# A nanobody against an NTF2 fold immunity protein

Let us begin with a glutamate, exposed on a strand among valines and a tyrosine. It belongs to our target, an NTF2 fold immunity protein from Bacteroidota, and it faced the CDR2 loop of our starting nanobody. Nothing here was measured: the structures and every effect on binding came from a model.

The target: MSKKETLVNPNPEIDGYISNAETAIKIAEAVWLPIYGEGIYNKKPFKAELKDSIWVVEGTVSPDKLGGAPYLRIQKKDGKILEVTHFQ

The starting nanobody: QVQLQESGGGLVQPGGSLRLSCAASGSLSSIFLMGWYRQTPGNQRELVATIMALGSTNYADSLKGRFTISRENAENTVYLQMNSLKPEDTAIYYCKYVAVKGGNSQEHYWGQGTQVTVSS

Here is the predicted structure of the unmutated complex.
């Protein structure tokens, strides 16, 4: 390599490996899909917020009256999955 | 044990407004969803509105525009603002909390109910 590339997340051990909401959402989708199936994509948009170094990720409740939305909490530092559920 | 208590119900004239609130006794963590349901005699409880941890809301189609759900995160309190009330809105209103426990377990909590009566 003839030139040095600048890393987007240069200190992941300090700043956490899950550095932004978009990454948290992608991980949540990958976790939800094999559990709940492709129906999760009827629950967009997906939202993520960081609270006390934990990403909270959730979908949008469907207009269907029996539907819920998927939910996940994951640690920013290392991706440890704390909670996964779906409102039924 | 956690118990939910509704307040703000009562008798109101058609066209009036009420604001329901719901508070939990005891400690709840990881509250995934809060909501309001209502029930008339001889019928099943029906969804009025829900709100998720990050503020995503859902309303019964017939109630859109008249009712607004909100939550106070610091106190884990849920509210239902009911405007333009009609006699058809007369029901017992129940709050509901869903908490996540143990990774993927849900615990469902219901309030005791508060009567709303819309009558001239």

Numbering runs sequentially along each chain. Residues belong to the binder unless marked as the target's, and the starting nanobody served as the first running best.

1. We start with N58Y and G103Y. N58 had touched target V61 and hydrogen-bonded to the target S62 backbone, while G103 had paired backbones with target V84. With these swaps, binding was predicted to be better, and the design became the running best. Y58 lay against target V61, Y103 reached target I35, and the backbone pairing passed to G102 and N104. The rings probably added hydrophobic contact.

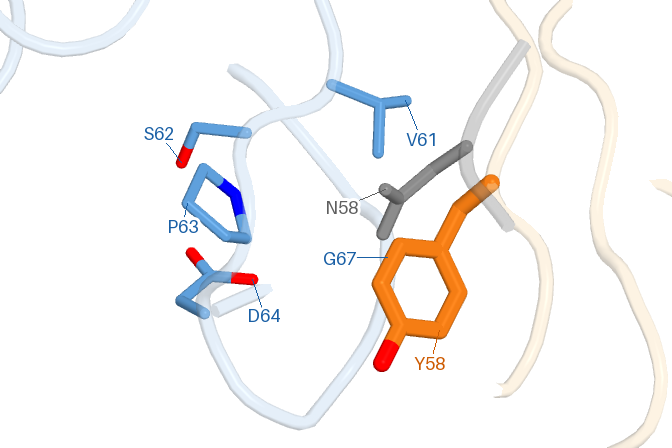
N58Y near target V61, S62 and P63, with the old side chain gray, the new one orange and target residues blue. Dashes in these pictures mark polar contacts in a single prediction; the text follows the consensus of the predictions, so the two can differ.

2. Next came F32I, V100I and N104R. F32 and V100 had rested on target Y71, T85 and their neighbours, and N104 had hydrogen-bonded to target V84 and T85. The modelled effect was a looser hold, so the running best stayed. I100 kept the valine's contacts, but I32 lost target T85, and R104 only grazed the surface. Losing the backbone pairing, at G102 too, probably hurt.

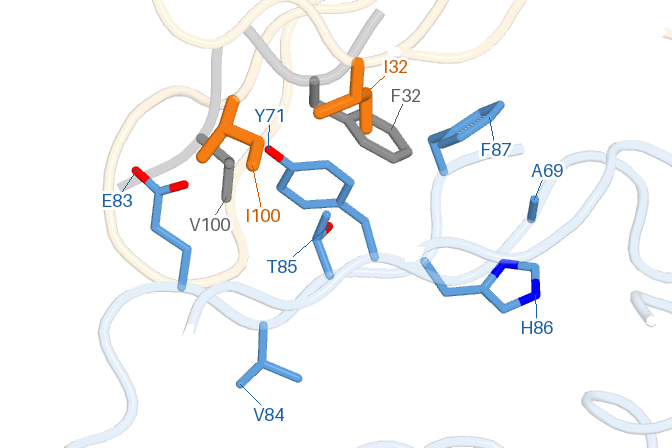
F32I and V100I near target Y71, E83, T85 and F87.

3. This design combined S30K, M52L, A53V and S56R. S30 had bonded to target R73 and E83, and M52 had covered target E58, V61, G68 and A69. The backbone of A53 had bonded to target E58, and S56 to the target V61 backbone. The set was predicted to reduce affinity and was dropped. V53 and R56 found new contacts, but L52 covered less, and K30 put a positive charge beside target R73, a likely repulsion.

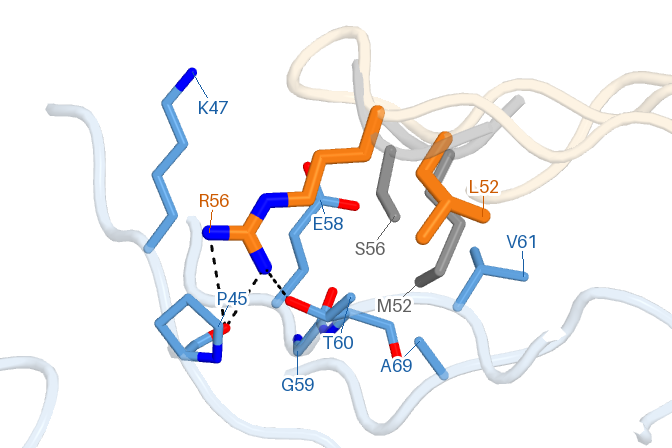
S56R and M52L near target K47, E58, T60 and V61.

4. Now take M52T, T57A and N104S. M52 had spanned the patch around target V61, T57 had brushed that valine, and N104 had bonded to target V84 and T85. The computed grip was far looser than the running best's, which remained. T52 bonded to target E58 but gave up the rest of the patch, A57 had no steady contact, and S104 hardly reached the target. Both CDR2 and CDR3 seemed to lose anchorage.

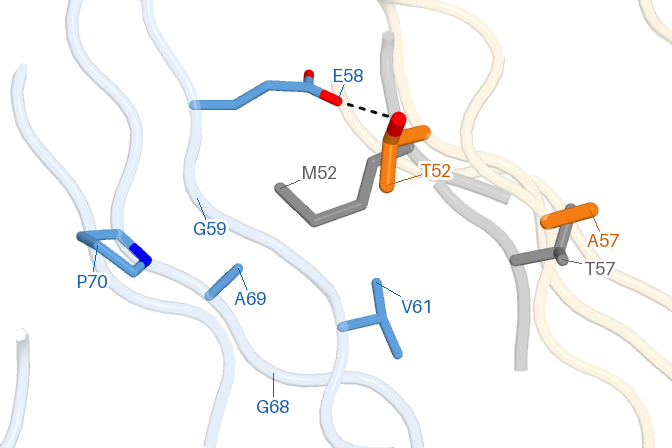
M52T and T57A near target E58, V61 and A69.

5. The swaps here were M52Q, S56D and G102Y. M52 and S56 had both met target V61, and G102 had paired with the target V84 backbone. The design was expected to bind less strongly and was set aside. Q52 gained hydrogen bonds, and D56 formed a salt bridge with target K47 but sat close to target E58, a like charge. That repulsion, and Y102's lack of steady contact, may have outweighed the gains.

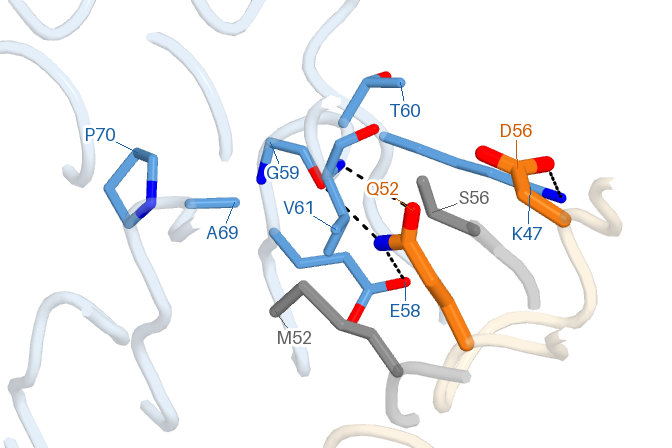
M52Q and S56D near target K47, E58 and V61.

6. Consider N104I and Q106Y. Both old amides had hydrogen-bonded to target T85, and N104 had also paired with target V84. Binding was predicted to be far poorer, leaving the running best unchanged. The model could not place this nanobody reliably, so I can only suggest that the edge of this strand prefers compact polar partners.

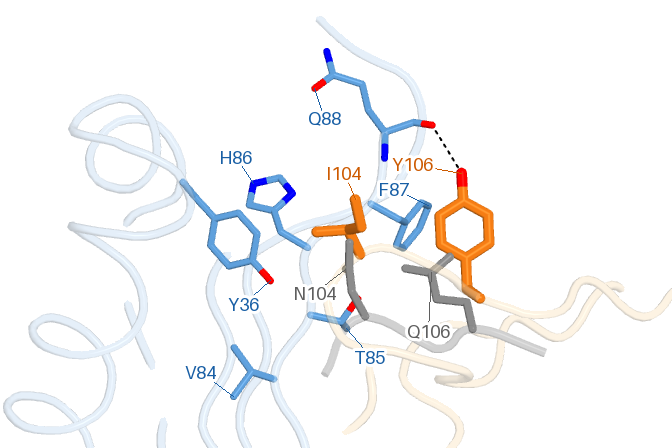
N104I and Q106Y near target V84, T85 and H86.

7. Then came S30N, A53V, N104D and S105N. S30 had bonded to target R73 and E83, A53 to target E58, and N104 to target V84 and T85, while S105 had no steady partner. The modelled hold was tighter, and all four were carried forward. N30 and V53 kept the old bonds, with V53 also meeting target V56 and Y71. D104 added bonds to target Y36 and the target H86 backbone, S56 turned to target E58, and N105 stayed free. Extending contacts while keeping the anchors probably helped.

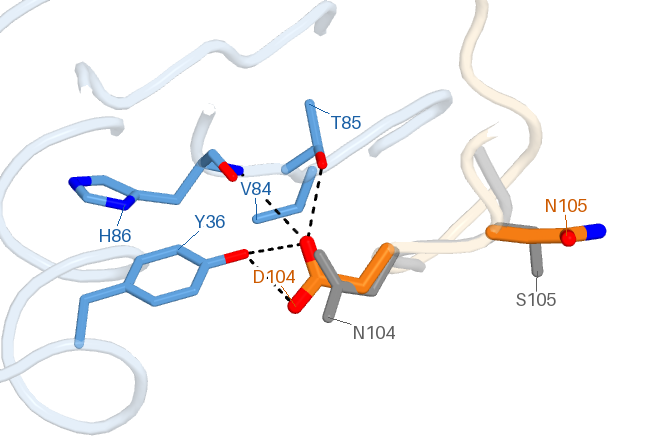
N104D and S105N near target Y36, V84, T85 and H86.

8. This design carried L33N, Y103L, D104G and Q106L. L33 had leaned on target F87 and Y103 on target I35 and V84, while D104 and Q106 had bonded to target T85 and H86. The set was predicted to reduce affinity greatly and was discarded. No trustworthy pose emerged. Removing the polar side chains at 104 and 106 is a plausible cause, though two hydrophobic contacts changed as well.

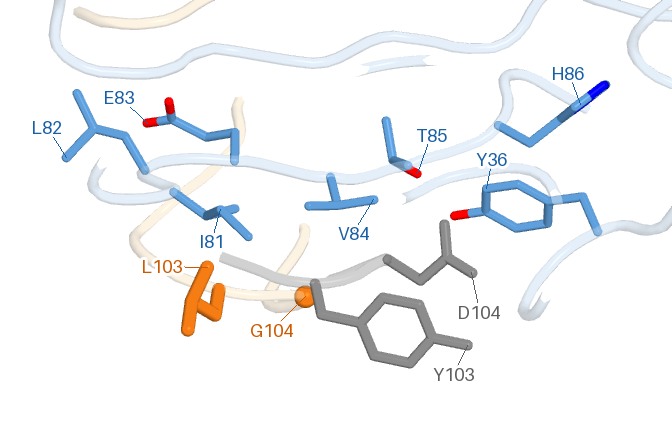
D104G and Y103L near target Y36, V84, T85 and H86.

9. Now Y58N, Y103V and N105I. Y58 had lain along target V61, S62 and P63, Y103 had covered target I35 and V84, and N105 had no lasting contact. The computed grip was looser, so the running best stood. N58 kept only target V61, V103 just skimmed target V84, and I105 found no partner. The smaller side chains apparently lacked the tyrosines' reach.

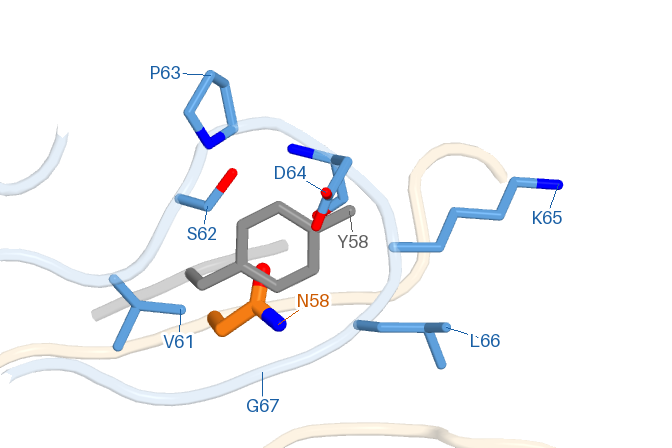
Y58N near target V61, S62 and P63.

10. Next were N30I, L54Y, V100T and G102Y. N30 had bonded to target R73 and E83, and L54 had nestled among target K47, A48, E49, V56 and E58. V100 had touched target Y71, E83 and T85, and G102 had paired with target V84. The design was expected to bind far less strongly and was not kept. Its placement was uncertain, so crowding at 54 or 102 is only a guess.

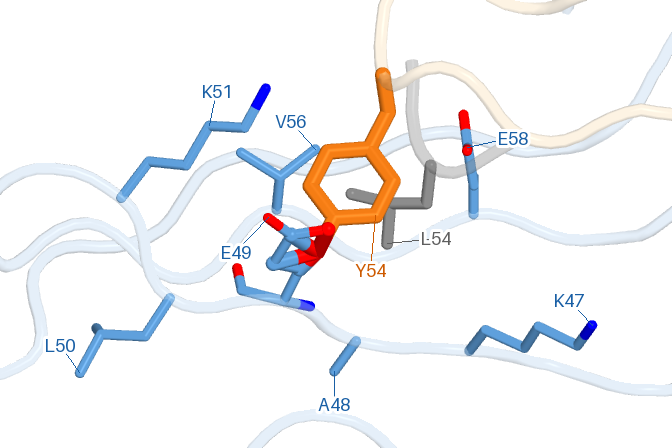
L54Y near target K47, E49, V56 and E58.

11. Take S56M and Y58Q. S56 had hydrogen-bonded to target E58 and G59, and Y58 had covered target V61 through P63. Binding was predicted to be poorer, and the running best remained. M56 touched target K47, E58 and T60 without hydrogen bonding, and Q58 reached only target V61. Losing the serine's bonds and the ring's breadth probably both mattered.

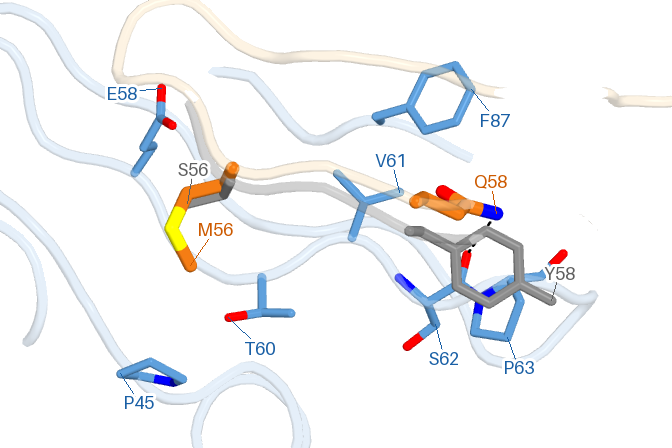
Y58Q and S56M near target E58, T60, V61 and P63.

12. Here we had N30S, L54I, S56G and Y103F. N30 had bonded to target R73 and E83, L54 and S56 had held target E58, and Y103 had met target I35 and V84. The modelled hold was far looser, and the swaps were dropped. There was no dependable pose to explain it. Perhaps reshaping the leucine and removing the serine's hydroxyl unsettled CDR2.

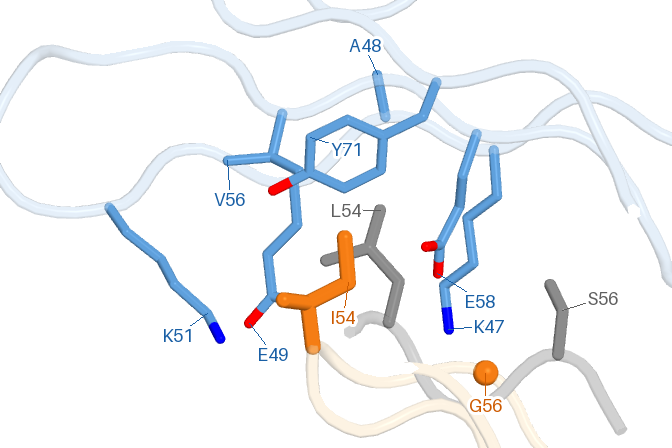
L54I and S56G near target K47, E49, V56 and E58.

13. The swaps V53A, Y58N and Y103G restored starting residues. V53 had touched target V56 and Y71, Y58 target V61 through P63, and Y103 target I35 and V84. Together they were predicted to reduce affinity, so the running best held. A53 and G103 made only backbone bonds, N58 touched only target V61, and S56 lost its bonds to target E58. The larger side chains had probably been contributing as a group.

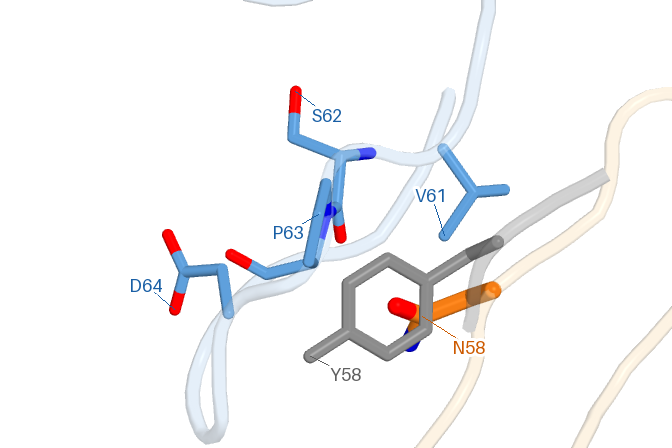
Y58N near target V61, S62, P63 and D64.

14. Consider L54W and S56T. L54 had sat between target K47, E49 and V56, and both old residues had bonded to target E58. The computed grip was far looser, and neither swap was kept. The model settled on no convincing pose. Tryptophan may have been too large for the leucine's niche, but the threonine cannot be ruled out.

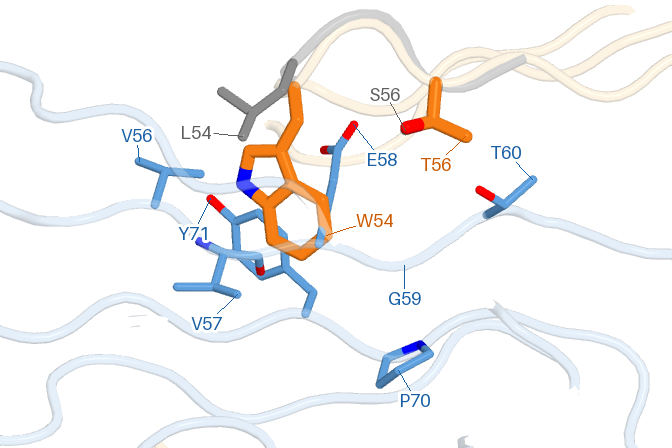
L54W and S56T, laid onto the earlier design's pose, near target V56, E58 and T60.

15. Then came G55N, T57Q and Y59V. The G55 backbone had bonded to target E58, T57 had brushed target T60 and V61, and Y59 had no steady contact. The design was expected to bind more strongly and became the running best. N55 and Q57 only grazed the target, and V59 stayed clear. S56 gained contact with target T60, but N30 and D104 lost their bonds to target E83 and Y36, respectively. These contacts do not explain the gain.

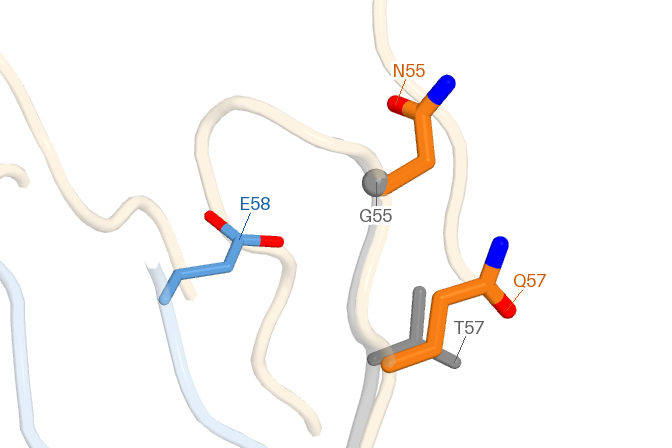
G55N and T57Q near target E58.

16. This design made M52V and G102W. M52 had covered target E58, A69 and Y71, and G102 had paired backbones with target L82 and V84. Binding was predicted to be far poorer, so the running best stayed. V52 touched only target E58 and V61, W102 had no steady contact, and S56 let go of target E58. Both loops probably lost their close fit.

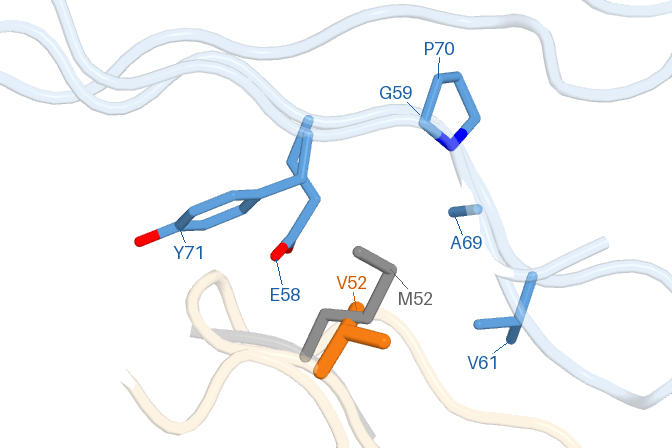
M52V near target E58, V61, A69 and Y71.

The overall best was design 15, carrying S30N, A53V, G55N, T57Q, N58Y, Y59V, G103Y, N104D and S105N. It was predicted to bind far better than the start, with a confidently modelled interface.

Its sequence: QVQLQESGGGLVQPGGSLRLSCAASGSLSNIFLMGWYRQTPGNQRELVATIMVLNSQYVADSLKGRFTISRENAENTVYLQMNSLKPEDTAIYYCKYVAVKGYDNQEHYWGQGTQVTVSS

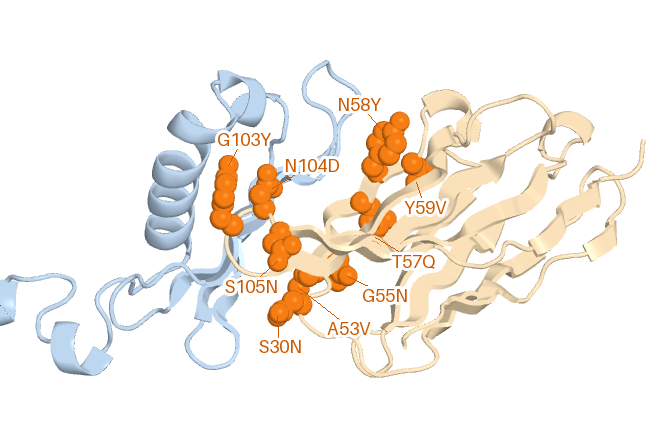
The final complex, with the target pale blue, the binder pale orange and side chains that differ from the start as orange spheres.

So what did this target want? Swaps always came in groups, so each preference is an inference. Around target E58, the predictions favored methionine at 52, valine at 53, leucine at 54 and a small hydrogen-bonding serine at 56. Along target L82 to H86, they favored glycine at 102 for backbone pairing, with aspartate at 104 and glutamine at 106 for polar bonds. F32, L33, V98 and V100 covered the surface around target Y71 and F87, while tyrosines at 58 and 103 reached target P63 and I35, respectively.

The predictions argued against like charges beside target R73 or E58, aromatic rings at 54 or 102, replacing M52, and trimming those two tyrosines. Above all, they favored adding hydrophobic contact while preserving the hydrogen bonds to target E58, V84 and T85.